The target was a helix-turn-helix domain protein from Clostridiaceae.

Target sequence: MAWLLLKAASRKTGHPEHRLRQWCKQKKIRFNMAGNRYIINDEWLDEDLEKMALENIKPQNNKNEYGKLRKINA

Starting minibinder sequence: SNLNSMKFSKAALKRLGKALLKGKKVAKAVADFYRNQVEALGYADVPLDSLVDAITSQMEEVVGEEKMDDRVMDKFGDHFEKVYNQ

Backbone model:
């Protein structure tokens, strides 16, 4: 179990640091703070990204920006 | 072209970083400048997230990671995206 700065989390997941930063700010991924820096648990990061993917395909989310995450598969 | 060769002017990045550390907002002209730099470097259809990531990463190198913390980078990203898409 390791706590990752955004640069390391970005290398691990392929998501831009800017996107990961936004997801922390939006509370979509769990994080802690080391001063003014996000730190992200590497194991929880995988779980949180999976949860986000599953939530985007749930029926109650059909009226939202549903197609944006689904375009990753297109 | 290689995305690793998408390198922006260090002088421009330093000026941007200094302005951000003083609390200034991103002007549309700054967003236009980087849009034009991407095109001049031979890249097309660079996703906005990738552009912001490249700017922030290179700005961090030039200005210093200690100064360019995530609070500053959050504000930059939000405002850059706003003015880039206008």
């Amino acid at each position: 179990m390791a706590w990752l700065l955004l640069k390391a989390a970005s290398r691990k997941t392929g998501h831009p640091e800017h996107r990961l930063r936004q997801w922390c700010k939006q509370k979509k991924i769990r994080f802690n703070m080391a001063g003014n820096r996000y730190i992200i648990n590497d194991e929880w990061l995988d779980e949180d990204l999976e949860k986000m993917a599953l939530e985007n395909i749930k029926p109650q989310n059909n009226k939202n920006e549903y197609g944006k995450l689904r375009k990753i598969n297109a | 072209s290689n995305l690793n060769s998408m390198k922006f002017s260090k002088a421009a990045l330093k000026r941007l970083g200094k302005a951000l550390l003083k609390g200034k907002k991103v002007a549309k002209a700054v967003a236009d400048f980087y849009r034009n730099q991407v095109e001049a470097l031979g890249y097309a259809d660079v996703p906005l997230d990738s552009l912001v990531d490249a700017i922030t990463s290179q700005m961090e190198e030039v200005v210093g990671e200690e100064k360019m913390d995530d609070r500053v980078m959050d504000k930059f990203g939000d405002h850059f995206e706003k003015v880039y898409n206008q």

All the structures and outcomes described here came from computational prediction, and none was measured in an experiment.

The first trial introduced D49E and D69S. Relative to the starting design, our initial reference, they greatly weakened the predicted association. Binder Asp49, in helix 3, had formed a salt bridge with target Arg19, while Asp69, in a loop, had hydrogen-bonded to target Asn36. The variant could not be placed reliably on the target. Glutamate keeps the charge but reaches farther, and serine is shorter and neutral, so either could have upset a polar contact.

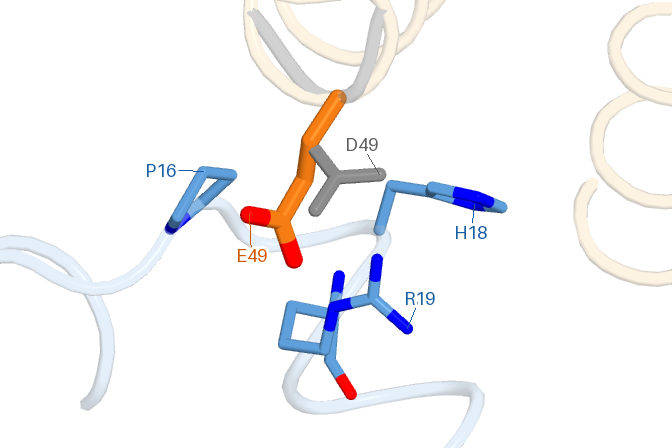
D49E near target Pro16, His18 and Arg19, with the variant laid onto the reference pose, the old side chain in gray, the new one in orange and target residues in blue. Throughout, dashed lines are the polar contacts of just the one model drawn; a bond that most other predictions lack is treated as absent in the text.

With D49Q and D53Y installed, the design was predicted to be a far inferior binder. Glutamine removed the charge that had paired with target Arg19, and tyrosine put a large ring where binder Asp53, also in helix 3, had rested against target Pro16. No dependable binding mode emerged, perhaps because of lost attraction, crowding or both.

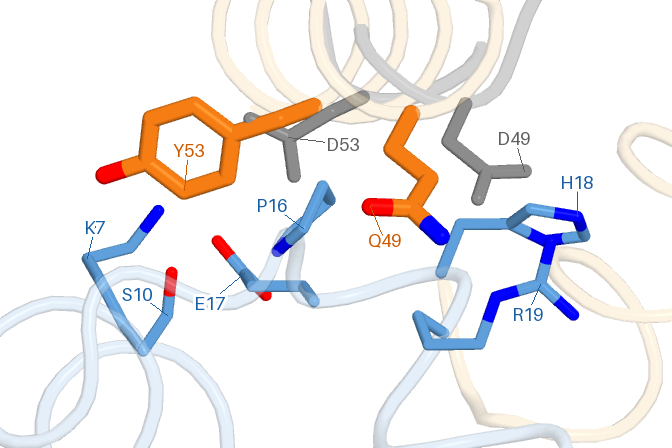
D49Q and D53Y laid onto the reference pose, near target Pro16, Glu17, His18 and Arg19.

The sequence containing D53P and E66K was predicted to bind more loosely. Proline lacks a backbone NH and may have distorted helix 3 beside target Pro16. The binder's loop residue Glu66 had only grazed target Arg37, but lysine there would bring like charges together. With the variant's position uncertain, both explanations remained inferences.

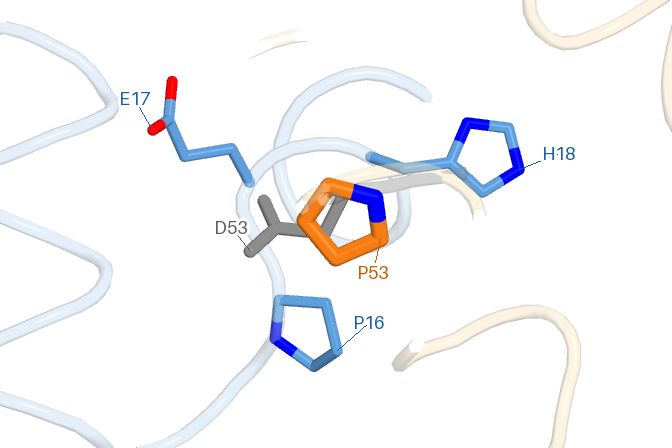
D53P laid onto the reference pose, near target Pro16, Glu17 and His18.

The next trial paired D70H with D78V in helix 4, and the computed verdict was a large loss. Binder Asp70 had formed a salt bridge with target Arg21, lain against Leu6, Arg37 and Tyr38, and hydrogen-bonded to the backbone of Tyr38. Its own backbone had bonded to that of target Asn36. Binder Asp78 had paired with target Lys25. The mutations removed both negative charges facing this basic surface, and no clear arrangement of the complex was found.

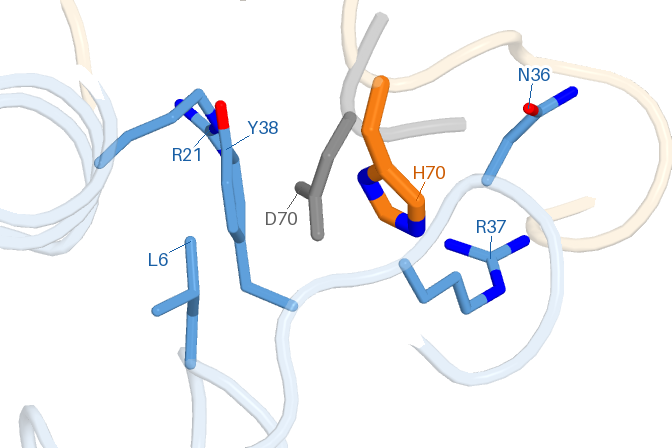
D70H laid onto the reference pose, among target Leu6, Arg21, Asn36, Arg37 and Tyr38.

After D70E and D78F, predicted affinity was lower, and the docking was again uncertain. Glutamate preserved the charge at binder position 70, though its extra methylene may have misplaced the carboxylate relative to target Arg21 and Tyr38. Phenylalanine could not replace the salt bridge to target Lys25, however, and that alone might have explained the decline.

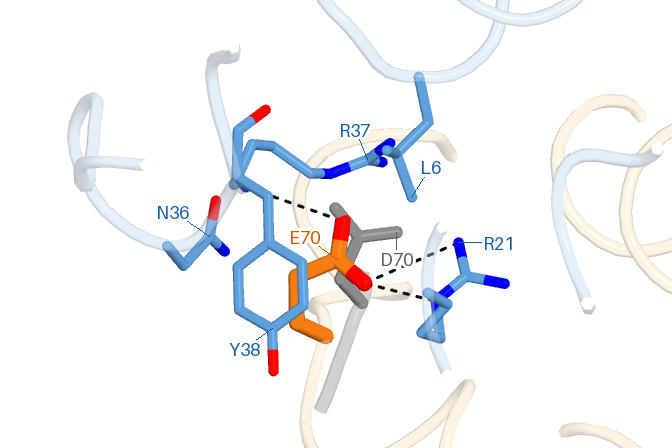
D70E among target Leu6, Arg21, Asn36, Arg37 and Tyr38.

Relative to the reference, D53S and D70S weakened the modelled association. Serine is small and can hydrogen-bond, but it offers less surface to target Pro16 and no charge to target Arg21. The variant had no well-defined pose, which suggested that polarity alone was insufficient at one or both positions.

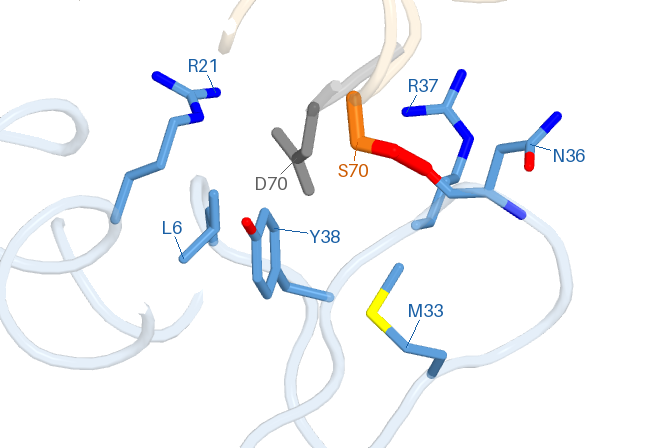
D70S near target Arg21, Asn36, Arg37 and Tyr38.

With D70A and R71E installed, the model predicted a much poorer binder. Alanine removed the carboxylate of binder Asp70 altogether, while neighboring Arg71 had only brushed target Asn36. An acid moved one position along evidently did not compensate, although the unresolved complex left open whether it did harm of its own.

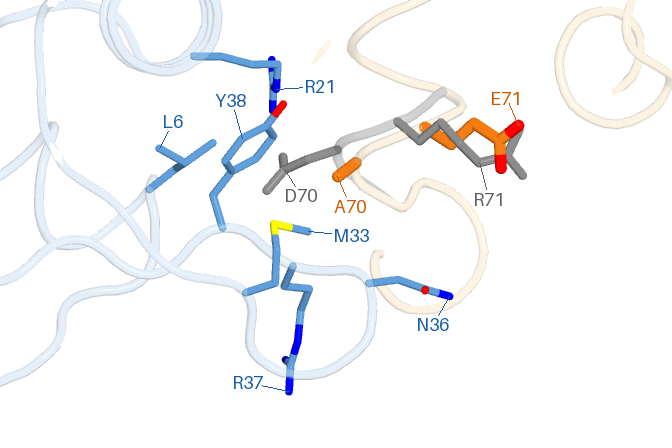
D70A and R71E near target Arg21, Asn36, Arg37 and Tyr38.

The sequence containing E66Y and D70I was expected to bind far more loosely. Tyrosine removed a binder acid near target Arg37. Isoleucine offered nonpolar surface to target Leu6 and Tyr38, but its side chain could make neither a salt bridge nor a hydrogen bond. No credible docking was obtained, consistent with a site needing more than packing.

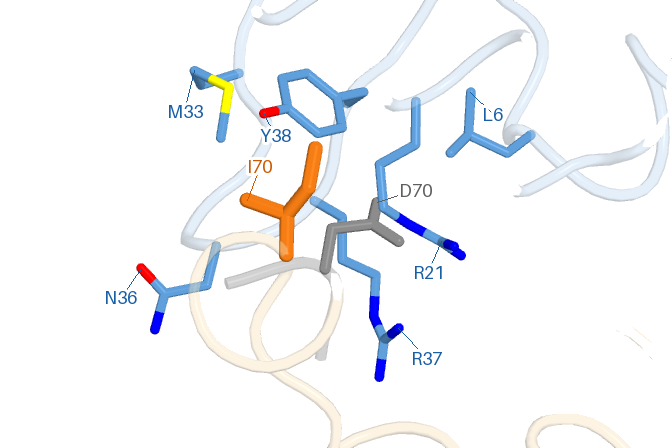
D70I laid onto the reference pose, among target Leu6, Arg21, Arg37 and Tyr38.

For M73K and K75T, both in helix 4, the computed verdict was a gain. Binder Met73 had leaned on target Arg21. Lysine kept that contact and added a salt bridge to target Glu17, at the price of bringing a positive charge near Arg21. Position 75 made no lasting contact before or after. Elsewhere, binder Asp53 gained a hydrogen bond to the backbone of target His18, Asp69 settled against target Arg37, and Asp74 formed a salt bridge with target Arg21. These additions plausibly helped, though neither mutation could be credited alone. The variant became the reference.

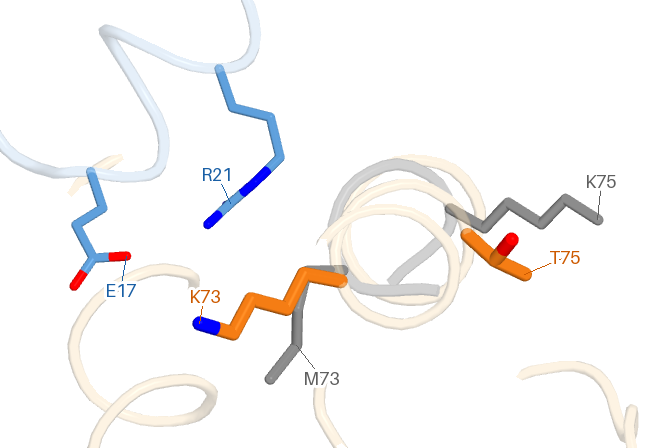
M73K and K75T, shown with target Glu17 and Arg21.

After V52K and D70M, predicted affinity was much lower. Binder Val52, in helix 3, had supported the ring of target His18, and lysine put a long, charged side chain in its place. Methionine, though flexible, could not pair with target Arg21 as Asp70 had. Either change might have explained why the complex became ill defined.

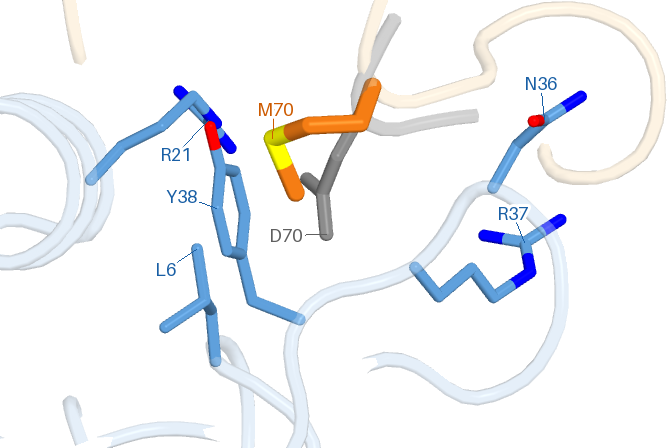
D70M laid onto the reference pose, near target Arg21, Asn36, Arg37 and Tyr38.

Relative to the reference, D53S and D69S sharply weakened the predicted association. Binder Asp53 had been hydrogen-bonding to the backbone of target Glu17 and His18, while Asp69 had engaged target Asn36 and Arg37. A carboxylate can accept hydrogen bonds from neighboring backbone NH groups, an arrangement that serine would struggle to copy. The variant's own contacts could not be established.

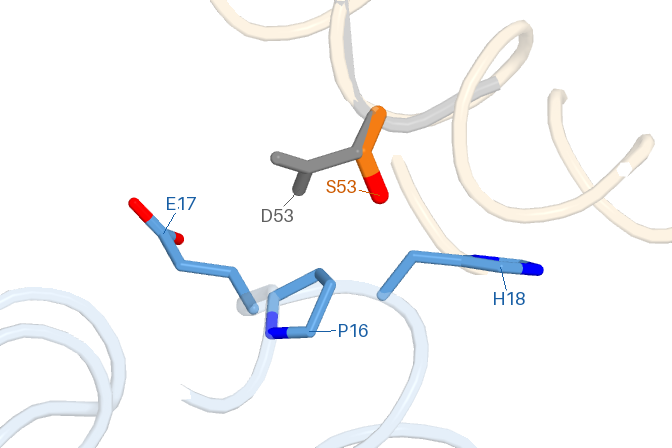
D53S laid onto the reference pose, beside target Pro16, Glu17 and His18.

With T56F and V83L installed, the design was predicted to be a far superior binder. In helix 3, Thr56 had made no steady contact, and Phe56 only skimmed target Arg21. Position 83, in helix 4, had no stable target partner with either side chain. The pose shifted: binder Asp49 left target His18 and met Pro16, and Asp53 came against target Glu17. Binder Glu60 moved away from the like charge of Glu17, while Lys73 lost its salt bridge to that residue. The larger hydrophobic side chains may have reseated the helices, but the contacts did not clearly explain so large a gain. This variant became the reference.

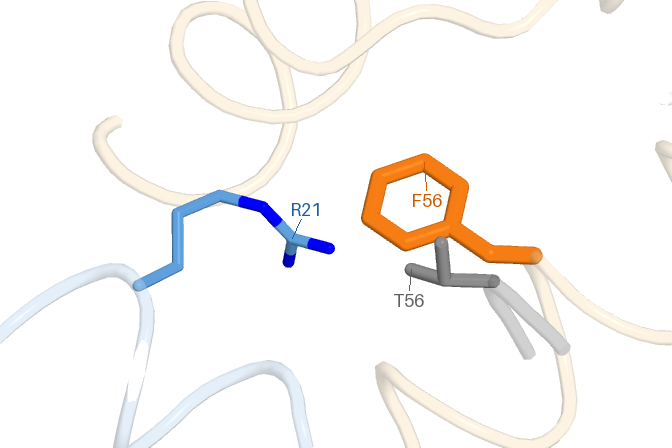
T56F beside target Arg21.

The sequence containing M59L and E81S was predicted to bind much more loosely. Binder Glu81, in helix 4, had hydrogen-bonded to target His18 and Gln22 and formed a salt bridge with Arg19. Short, neutral Ser81 kept only a faint touch on His18, and binder Asp49 returned to that histidine. Position 59, in helix 3, made no steady target contact either way. The lost polar contacts were the likelier cause, although an internal effect of Leu59 could not be excluded.

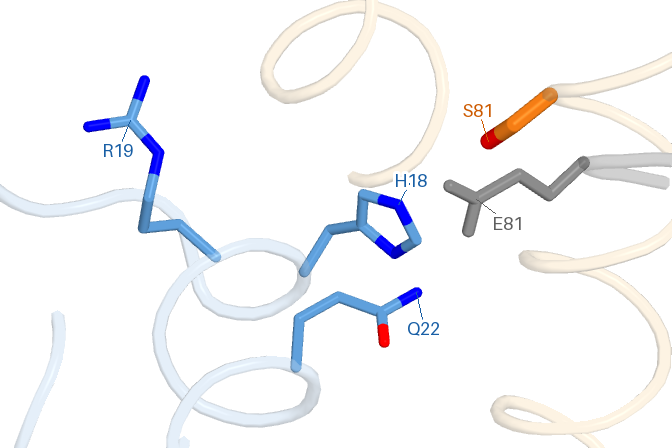
E81S near target His18, Arg19 and Gln22.

For K73E and D74F, the computed verdict was a heavy loss. Binder Lys73 had sat near target Lys7 and Arg21, so an acid there looked electrostatically reasonable. Binder Asp74, however, had hydrogen-bonded to target Tyr38 and nestled against Arg21 and Lys25. Phenylalanine gave up that bond and charge while adding bulk, which may have outweighed any benefit. Without a trustworthy pose, the effects could not be separated.

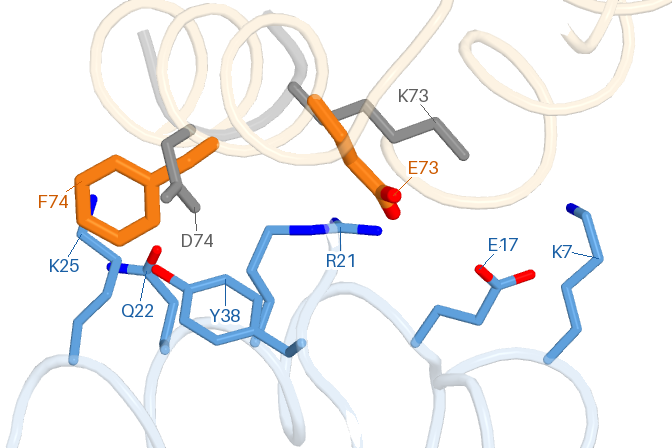
K73E and D74F laid onto the reference pose, near target Lys7, Arg21, Lys25 and Tyr38.

After K25S and A27K, predicted affinity was higher. These binder positions, in a loop and in helix 2 respectively, made no persistent target contact before or after, and binder Glu81 lost its hydrogen bond to target Gln22. The contacts therefore did not explain the gain, which may have arisen within the binder's fold. Both mutations were carried forward.

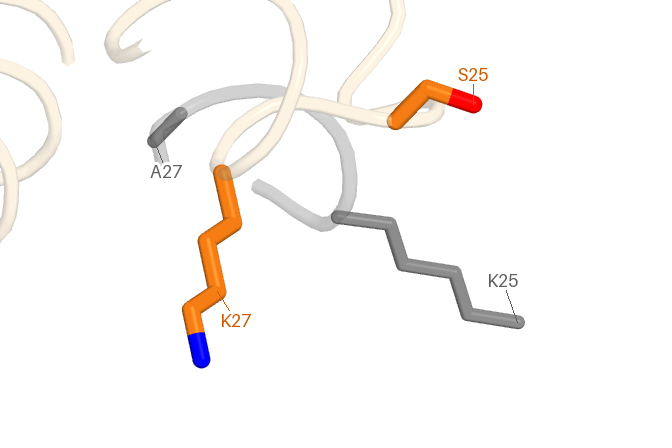
K25S and A27K, with the old binder laid onto the new pose and no target residue close enough to be drawn.

Relative to this reference, L48F and D53L greatly weakened the predicted association. Binder Leu48, in helix 3, had lain against target His18, where a rigid ring may have fitted poorly. Leucine at position 53 relieved a like-charge encounter with target Glu17 but could not hydrogen-bond to the backbone of Glu17 and His18. The variant found no convincing placement, and the reference stood.

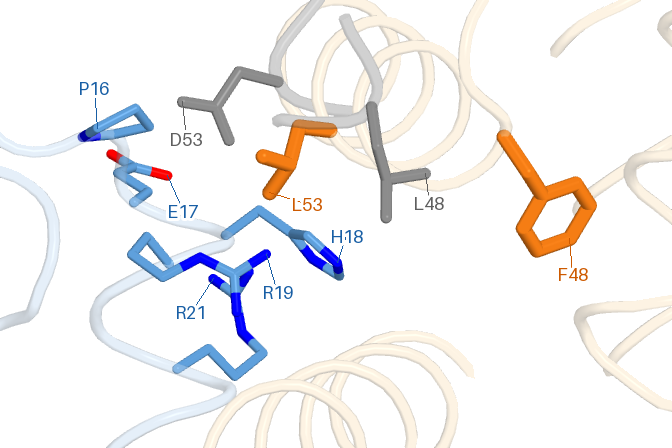
L48F and D53L laid onto the reference pose, near target Pro16, Glu17, His18 and Arg19.

The best design thus carried K25S, A27K, T56F, M73K, K75T and V83L. It was predicted to bind far better than the starting design, with a confidently modelled interface.

Final sequence: SNLNSMKFSKAALKRLGKALLKGKSVKKAVADFYRNQVEALGYADVPLDSLVDAIFSQMEEVVGEEKMDDRVKDTFGDHFEKLYNQ

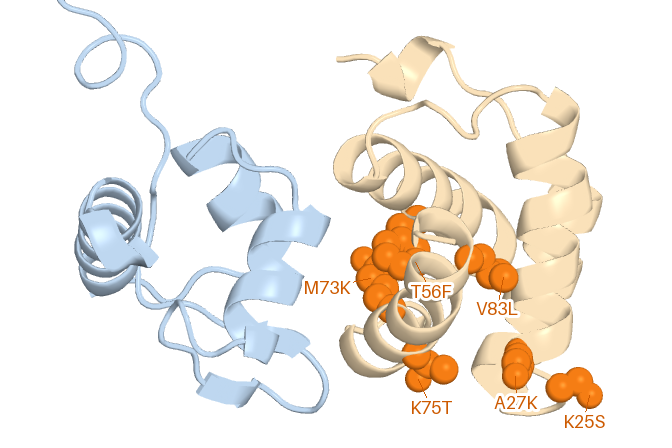
The final complex, with the target in pale blue, the binder in pale orange and the side chains that differ from the start as orange spheres.

Overall, the predictions favored a binder that met this basic target surface with well-placed acids. On helix 4, Asp70 joined target Arg21 to the Asn36–Tyr38 segment, Asp74 bonded to Tyr38, Asp78 paired with Lys25, and Glu81 reached His18. On helix 3, Asp49 paired with target Arg19, Asp53 bonded to the backbone of Glu17 and His18, and Glu60 paired with Lys7. The aliphatic binder residues Leu48 and Val52 supported target His18, while loop residues Glu65, Glu66 and Asp69 held Asn36 and Arg37 through backbone and side-chain contacts.

The predictions disfavored neutralizing, lengthening or enlarging the binder's interface acids. Every variant that replaced Asp53 or Asp70 fared worse, although mutations always came in pairs, so no single requirement was isolated. The favored changes left those acids intact and lay at the margin of the interface or away from it, including a lysine at position 73 and larger hydrophobic residues at positions 56 and 83.